The binder covered a patch of the chemotaxis protein CheW from Halobacteriaceae, made mostly of strands, with a short stretch of helix and a few loop residues. Valine and isoleucine side chains gave this surface its hydrophobic character, and acidic residues and arginines lay among them.

Target sequence: MAVTTDEQTAVEDREGVVFRLGDSEYCIDIGHVDEIVERGELTPLPNSAPHFEGVMDLRGETTTIFNPRSYFDVERDGDGGDRILILDQADANVGWVVDGVDRVITFASEHVETQVENGAVEGVLRRDDGFIILVDPTVVEDTTGAN

Starting binder, a 71-residue minibinder: SEEEIKRLVRYVIKLISSLIEEGEPRKSPKDVEKRVRRRLRKHLIDGEEQDEVMRLVRRYLIELWIAQQRQ

This is the structural model for those sequences.
């Protein structure tokens, strides 16, 4: 019988979905991502909220698509990207159009550098080849007034 | 344990594949999760273990979607 008493407090590992906006990598906690789909036909609406890109039909449900690039001061590249991150939101069908979704990463909460300034940026993860911007999508939704 | 969770994840992935063959792509991820959790309850898997299994399954599905988009 081997009982390890060296059960140190497990560092809470988090998992993030890494996506691109322009030349920069961002991620959101995987718990915020419901699914990833290819961009479909987006229908714009008049008098839409800031960052609103349009609405898309997803399996018979209307999904509101936001373009987060202007929130992070990233220039739009072409049609605004080919991938949609569908967000896990209890009261809304919401997605973000992004330039690409590349991988899932695992990181320790304590490795997030938390000098935050624009509200939705939770912090950054330093990697050998650069850094990844960790974003809290619920903060972006609150700022846009999307309910 | 970790090995038991991994076995449950493989079981759930097979179950989801079967649901897809039944035309499940017409259902939302939440409807799929509801059916999976119901099946896990029939095998006496408690809610905490269900949560852990579904977390790992979510990672697997997202990685699969990423790989499929690269063709």
């Amino acid at each position: 019988m081997a009982v390890t008493t060296d059960e140190q407090t497990a560092v809470e590992d988090r998992e993030g979905v890494v996506f691109r906006l322009g030349d920069s990598e961002y991620c959101i906690d995987i718990g915020h991502v419901d699914e990833i789909v290819e961009r479909g036909e987006l229908t714009p609406l008049p008098n839409s909220a800031p960052h609103f890109e349009g609405v898309m039909d997803l399996r018979g449900e209307t999904t509101t698509i936001f373009n987060p690039r202007s929130y992070f001061d990233v220039e739009r590249d072409g049609d605004g990207g080919d991938r949609i991150l569908i967000l896990d939101q209890a009261d809304a069908n919401v997605g973000w159009v992004v330039d690409g979704v590349d991988r899932v990463i695992t990181f320790a909460s304590e490795h997030v550098e938390t000098q935050v300034e624009n509200g939705a940026v939770e912090g950054v993860l330093r990697r050998d080849d650069g850094f990844i911007i960790l974003v809290d999508p619920t903060v972006v939704e609150d700022t846009t007034g999307a309910n | 344990s970790e090995e038991e969770i991994k076995r449950l994840v493989r079981y759930v992935i097979k179950l989801i594949s079967s649901l897809i063959e039944e035309g499940e792509p017409r259902k939302s991820p939440k409807d799929v999760e509801k059916r999976v959790r119901r099946r896990l309850r029939k095998h006496l898997i408690d809610g905490e273990e269900q949560d852990e299994v579904m977390r790992l399954v979510r990672r697997y599905l997202i990685e699969l979607w990423i790989a499929q988009q690269r063709q």

The binder met this patch mainly through its third helix, helped by the start of its second helix and the loop before it. All structures and binding effects described here came from prediction, not measurement. Each step was made on the working design, the best one up to that point, and judged against it.

The first step combined K27W and I66M. The binder's Lys27 had made a backbone hydrogen bond to the target's Arg59, and its Ile66 had rested against the target's Ile36, Val101, Asp102 and Arg103. Predicted binding was weaker, and the starting design was kept. No reliable complex emerged, so the loss could not be traced to either substitution.

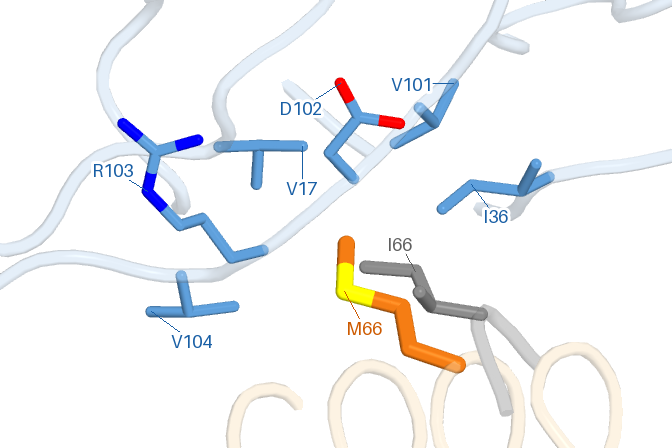
I66M near the target's Ile36 and Val101 to Val104, with the old side chain gray, the new one orange and target residues blue. The close-ups each come from a single predicted structure, whose polar contacts are dashed; the text goes by what most predictions agree on, which may be fewer bonds.

Next came K30H, R59H, E63W and I66W. The binder's Lys30 had formed a salt bridge with the target's Asp88, and its Arg59 another with the target's Glu15, while Glu63 and Ile66 lay against the target's strands. The predicted loss was large, and the variant was dropped. Its placement was uncertain, but largely neutral histidines would be poor partners for those carboxylates, and the tryptophans may have crowded the interface.

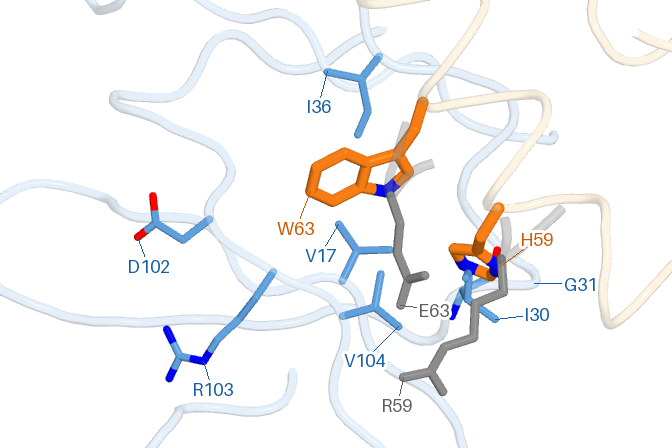
R59H and E63W in superposed binders, beside the target's Val17, Ile30 and Val104.

P25K and Q69F changed a binder proline with no steady target contact and a glutamine hydrogen-bonded to the target's Arg83. The pair was predicted to be tolerated, without displacing the starting design. The new Phe69 kept the backbone bond to Arg83 and reached the target's Ile36, Val37 and Glu38, while Lys25 only grazed the target. The added packing may have offset the lost side-chain hydrogen bond.

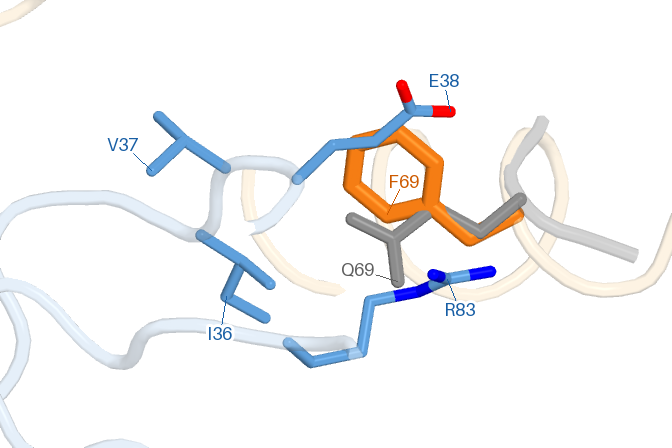
Q69F with the target's Ile36, Val37, Glu38 and Arg83.

R58E was then paired with I66L, again at the binder isoleucine beside the target's Val101. The binder's Arg58 had leaned on the target's Ile30, bonded to the backbone of Gly31 and Val33, and paired with Asp88. The variant underperformed badly in silico and was discarded. It had no dependable pose, though a glutamate could not donate those hydrogen bonds and would probably repel Asp88.

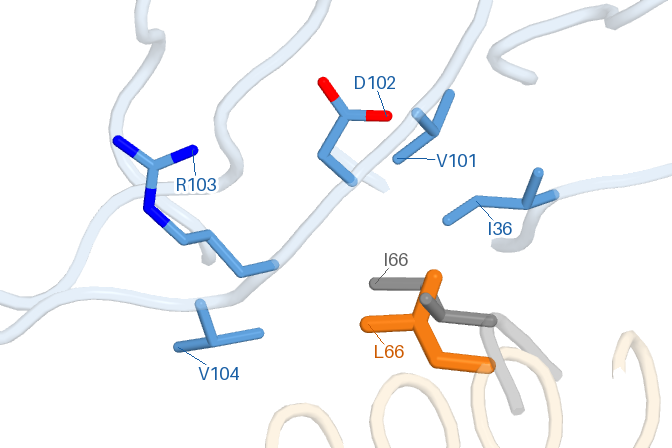
I66L among the target's Ile36 and Val101 to Val104.

I66Y and R70H altered neighboring turns of the binder's third helix, where Ile66 had touched the target's Ile36 and Val101, and Arg70 had paired with the target's Asp102. They were expected to reduce affinity sharply and were not kept. The complex could not be modelled with confidence; tyrosine may have been too bulky, and histidine would offer Asp102 little charge.

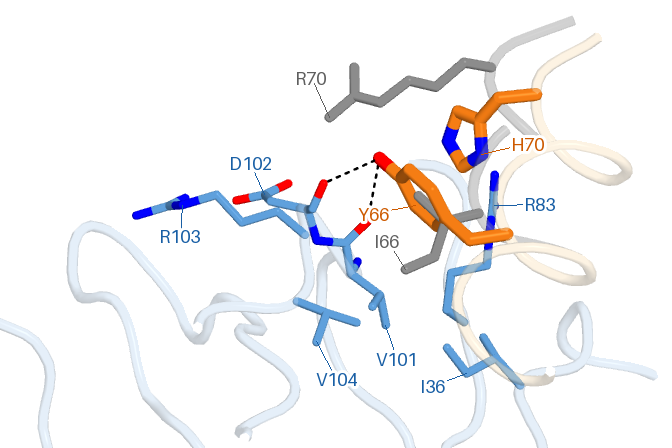
I66Y and R70H facing the target's Ile36, Arg83, Val101 and Asp102.

K27R and R58A revisited the binder's backbone contact with the target's Arg59 and its link to the target's Gly31, Val33 and Asp88. This combination was predicted to be damaging, so the starting design stood. No trustworthy pose was found. Lysine to arginine is conservative, whereas alanine removes the whole hydrogen-bonding guanidinium group, making R58A the likelier cause.

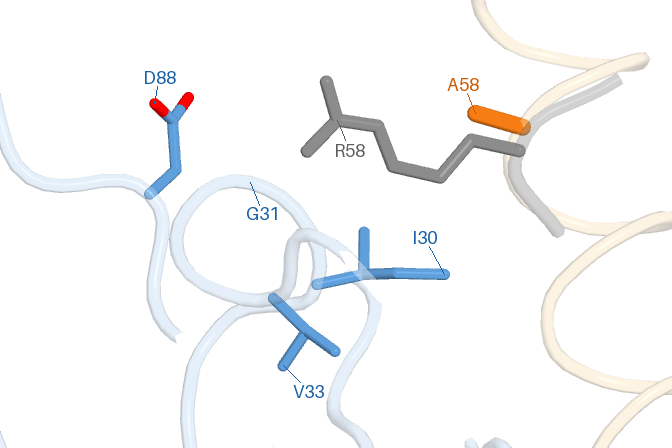
R58A beside the target's Ile30, Gly31, Val33 and Asp88.

R59V, E63Y, W65E and Q69W ran along the binder's third helix, replacing residues that had touched the target's Glu15, Val104, Glu35 and Arg83, respectively. The result was a predicted loss, and none was retained. With the binding mode unresolved, plausible causes included the missing salt bridge to Glu15 and a new negative charge near Glu35.

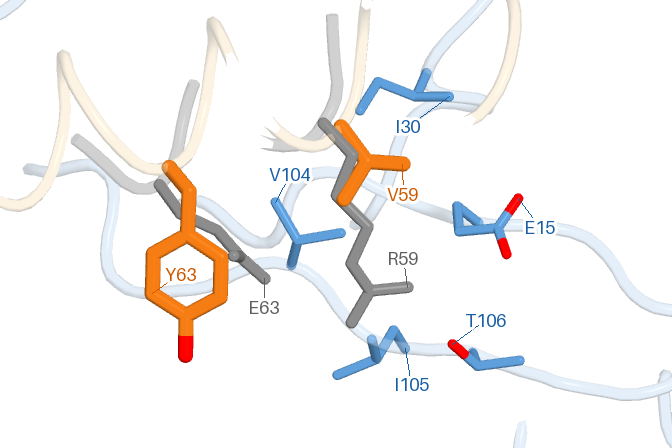
R59V and E63Y near the target's Glu15, Ile30, Val104 and Thr106.

The following step introduced R26L, K30E, E63D and R70Y. The binder's Arg26 had brushed the target's Arg59, Glu63 had met the target's Val104, and Lys30 and Arg70 had paired with the target's Asp88 and Asp102. Predicted binding was much weaker, and the variant was set aside. It could not be placed reliably, perhaps because so much positive charge had been removed opposite an acidic surface.

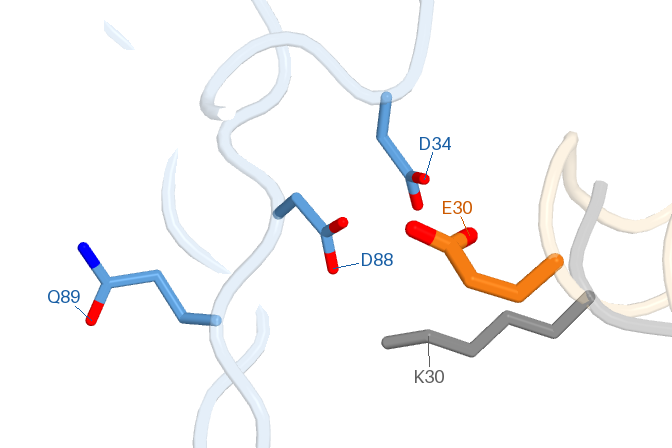
K30E in superposed binders, with the target's Asp34, Asp88 and Gln89.

P29A, D31E and R55K followed. Of these binder residues only Pro29 had touched the target steadily, at Asp34 and Glu35. The variant outperformed the starting design in silico and became the working design. The binder's Ala29 now hydrogen-bonded to the target's Asp34, backbone to backbone included, and the backbone of its Lys30 joined in. Glu31 stayed clear of the target, and Lys55 only skimmed its Glu15. Alanine has the amide hydrogen that proline lacks, an appealing explanation, although P29A was not tested alone.

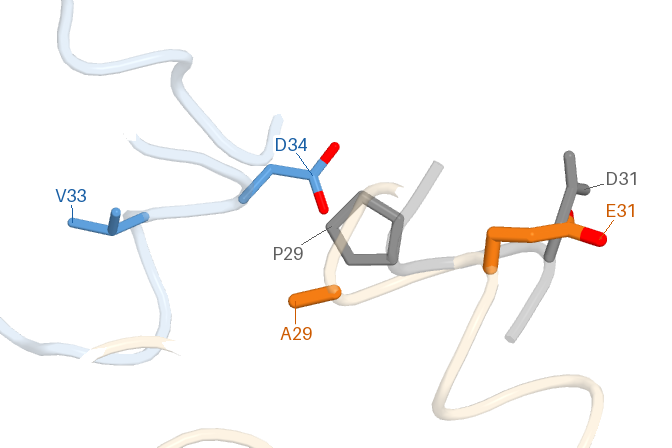
P29A and D31E in superposed binders, beside the target's Val33 and Asp34.

A29H, I66M and Q69S changed the binder's contacts with the target's Asp34, the patch around Val101, and Arg83, respectively. A large predicted loss left the working design in place. There was no credible pose to inspect, but histidine may have been too big so close to Asp34, and methionine may have fitted less well than branched isoleucine.

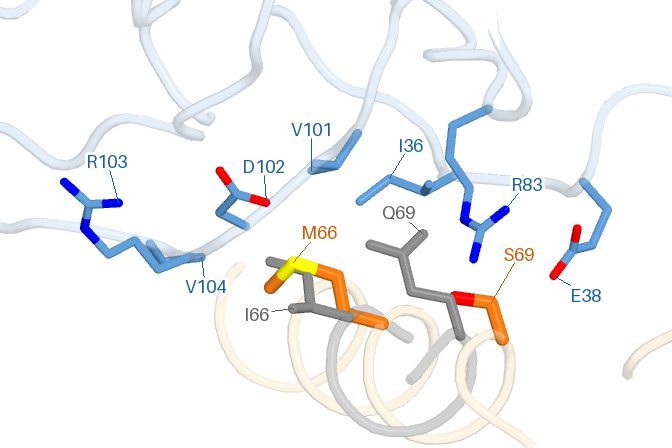
I66M and Q69S near the target's Ile36, Arg83 and Val101.

R26A and K27R fell in the binder's loop. In the working design, Arg26 had formed a salt bridge with the target's Glu35 and a backbone bond to the target's Arg59, while Lys27 hardly reached either. Predicted binding was essentially unchanged, and the pair was not adopted. Ala26 lost contact, and the binder's Lys30 lost its salt bridge to the target's Asp88, but Arg27 settled against Glu35, possibly in compensation.

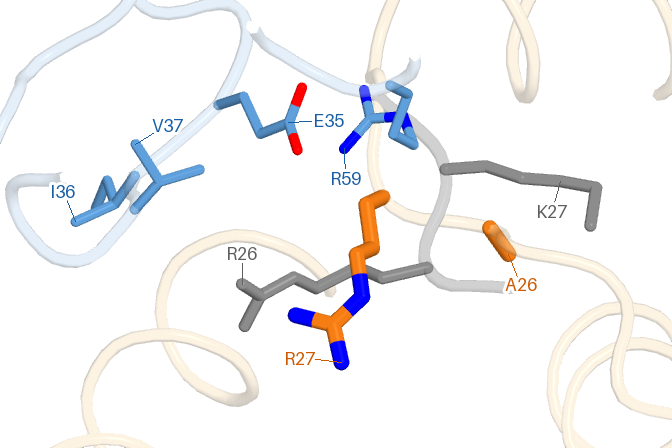
R26A and K27R with the target's Glu35, Ile36, Val37 and Arg59.

K30E returned, this time with E63S. The binder's Lys30 had engaged the target's Asp34, Asp88 and Gln89, and its Glu63 had lain on the target's Val104. The step was predicted to be severely damaging and was rejected. The pose was again doubtful, but a carboxylate between two target aspartates would probably be repelled, and serine would cover less of Val104.

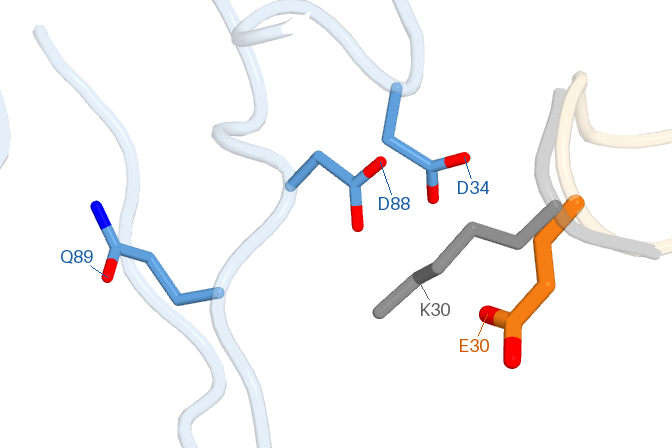
K30E beside the target's Asp34, Asp88 and Gln89.

S28D and I62A replaced a binder serine at the fringe of the target's Asp34, Glu35 and Arg59, and an isoleucine nestled among the target's Val17, Ile30, Val33, Ile36 and Val104. Together they were expected to reduce affinity greatly, and neither was kept. No convincing complex formed in the model. Alanine would probably leave a hydrophobic cavity, while aspartate would add charge near like charges.

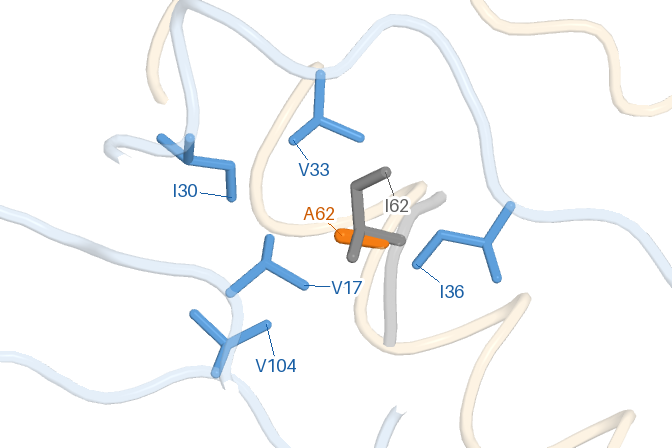
I62A amid the target's Val17, Ile30, Val33, Ile36 and Val104.

Q69L and R70N lay near the binder's C-terminus, where Gln69 had hydrogen-bonded to the target's Arg83 and Arg70 now only just reached the target's Asp102. The predicted gain was large, and this became the working design. The binder's Leu69 spread over the target's Ile36, Val37, Glu38 and Arg83, keeping the backbone bond, while Asn70 hydrogen-bonded to Arg83 and the backbone of the target's Val101. The pair seemed to divide the labor, leucine burying surface and asparagine taking over the polar role, though their shares could not be separated.

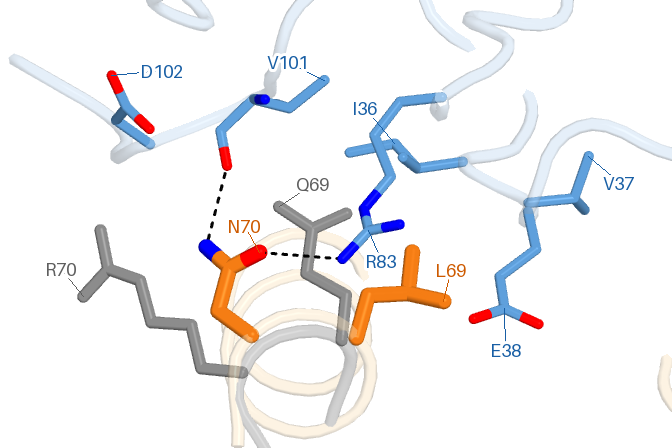
Q69L and R70N with the target's Ile36, Val37, Glu38, Arg83 and Val101.

E63D and L69F then changed the binder's contact with the target's Val104 and the leucine lying between the target's Ile36 and Arg83. The variant underperformed in silico and was not taken forward. Phe69 touched the same residues as leucine had, but the binder's Asn70 lost its bond to Arg83, and Asp63 scarcely reached Val104. The ring may have disturbed its neighbor, or the shorter acid may have packed too little.

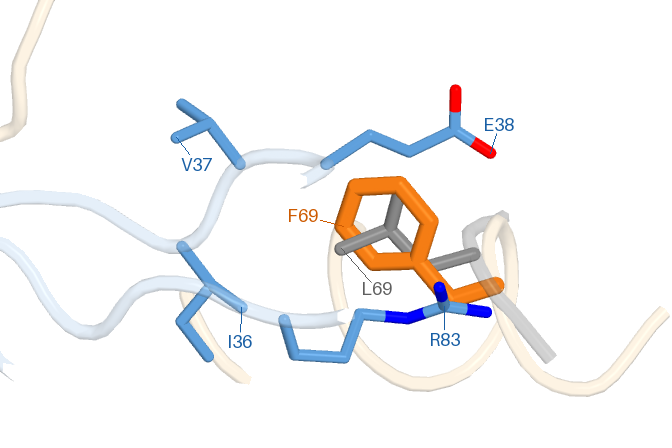
L69F against the target's Ile36, Val37, Glu38 and Arg83.

R59Q and L69N replaced that same leucine and the binder arginine that had paired with the target's Glu15 and hydrogen-bonded to its Val104 backbone and Thr106. Predicted binding was far weaker, so the working design stayed. The binder's Gln59 touched the target's Ile30 and Val104 but made none of those polar bonds. Asn69 bonded to the target's Ile36 backbone yet gave up most of leucine's packing, and Asn70 let go of the target's Arg83. Both sites probably contributed.

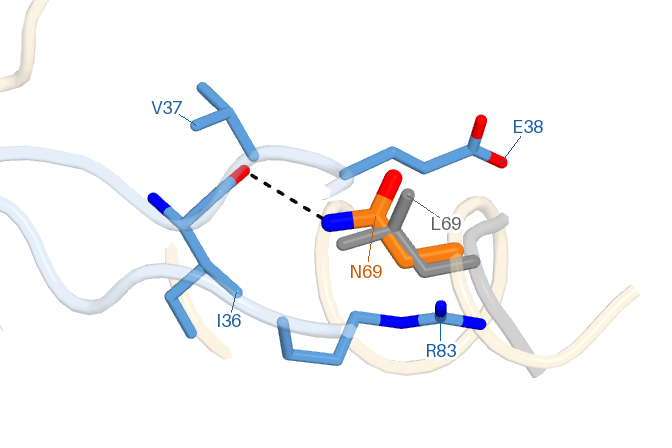
L69N beside the target's Ile36, Val37, Glu38 and Arg83.

E2R, V9R, R26Q and D51R came together. Among these binder positions only Arg26 had steady contacts, with the target's Glu35, Ile36 backbone and Arg59. The set was expected to enhance affinity and became the working design. Gln26 traded the Glu35 salt bridge for a hydrogen bond and packing, keeping the other bonds, and the binder's Trp65 gained contact with the target's Asp34 and Ile36. The new arginines made no steady contact. A more positive binder might suit this acidic target, but the contacts did not settle the cause.

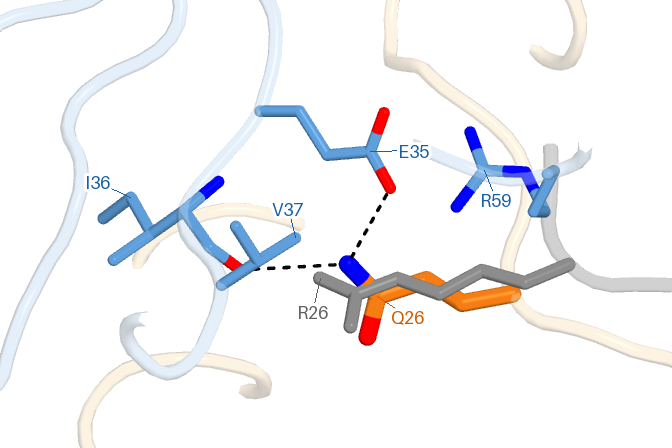
R26Q with the target's Glu35, Ile36, Val37 and Arg59.

P25R and W65H altered a binder proline that had grazed the target's Arg59 and the tryptophan covering the target's Asp34, Glu35 and Ile36. They brought a predicted loss and were dropped. His65 touched Glu35 and bonded to the Ile36 backbone but covered less surface. Arg25 sat close to the target's Arg59, whose bond to the binder's Gln26 disappeared. Repulsion and the smaller ring could each have mattered.

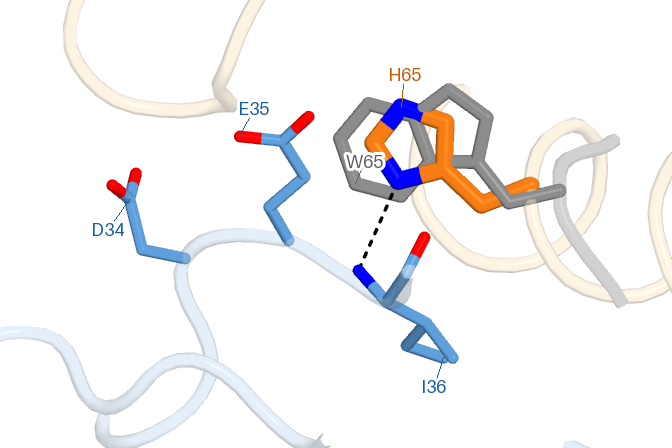
W65H over the target's Asp34, Glu35 and Ile36.

W65H was also tried with K34R and L44G, at binder positions that, unlike Trp65, had no steady target contact. This was predicted to be highly damaging, and the working design was retained. His65 touched only the target's Glu35, the binder's Gln26 lost hold of that residue, and Ala29 lost its backbone-to-backbone bond with the target's Asp34. Arg34 and Gly44 stayed off the target, though glycine may have loosened the binder's fold and compounded the loss of tryptophan.

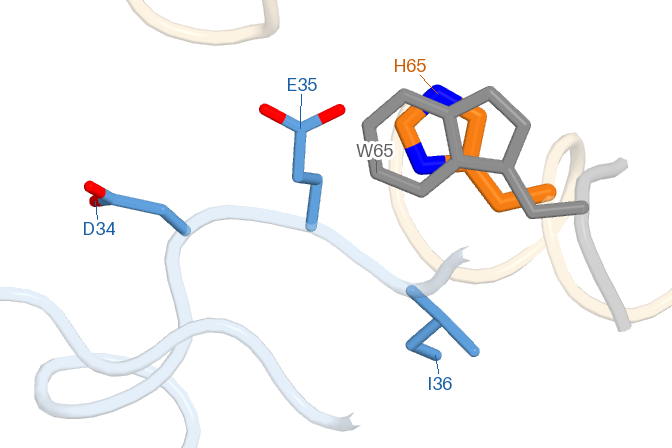
W65H alongside the target's Asp34, Glu35 and Ile36.

The best design overall therefore carried E2R, V9R, R26Q, P29A, D31E, D51R, R55K, Q69L and R70N. Its interface was modelled with confidence, and its predicted binding was far stronger than that of the starting design.

Final sequence: SREEIKRLRRYVIKLISSLIEEGEPQKSAKEVEKRVRRRLRKHLIDGEEQREVMKLVRRYLIELWIAQLNQ

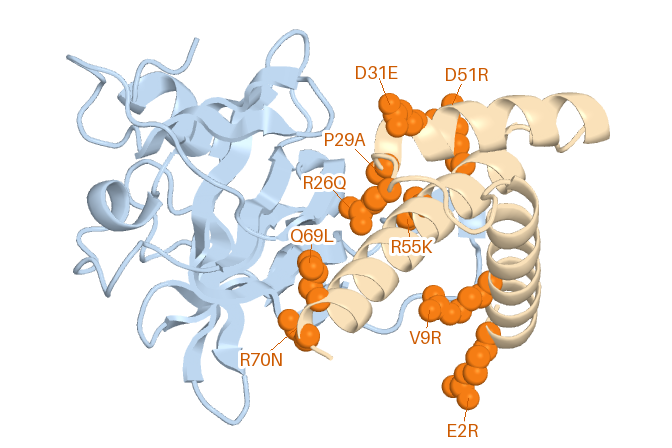
The final complex, with the target pale blue, the binder pale orange and side chains that differ from the start as orange spheres.

Because substitutions always came in groups, the preferences at single positions remained inferences. The predictions favored a hydrophobic center, with binder Ile62 among the target's Val17, Ile30, Val33 and Val104, Ile66 against its Ile36 and Val101, and the broad ring of Trp65 over its Asp34 to Ile36. Around that center they favored positive binder side chains: Lys30 and Arg58 for the target's Asp88, and Arg59 for its Glu15. Binder position 63 fared best with a glutamate long enough to lie on the target's Val104.

At one end of the interface, the predictions favored a small residue with a free amide at binder position 29, facing the target's Asp34, and accepted glutamine at position 26 beside its Glu35. At the other they favored leucine at 69 paired with asparagine at 70, engaging the target's Arg83 and the neighboring strands. They argued against acids at binder positions 30 and 58, giving up arginine at 58 or 59, shrinking 62 or 65, and replacing Ile66, even with leucine or methionine.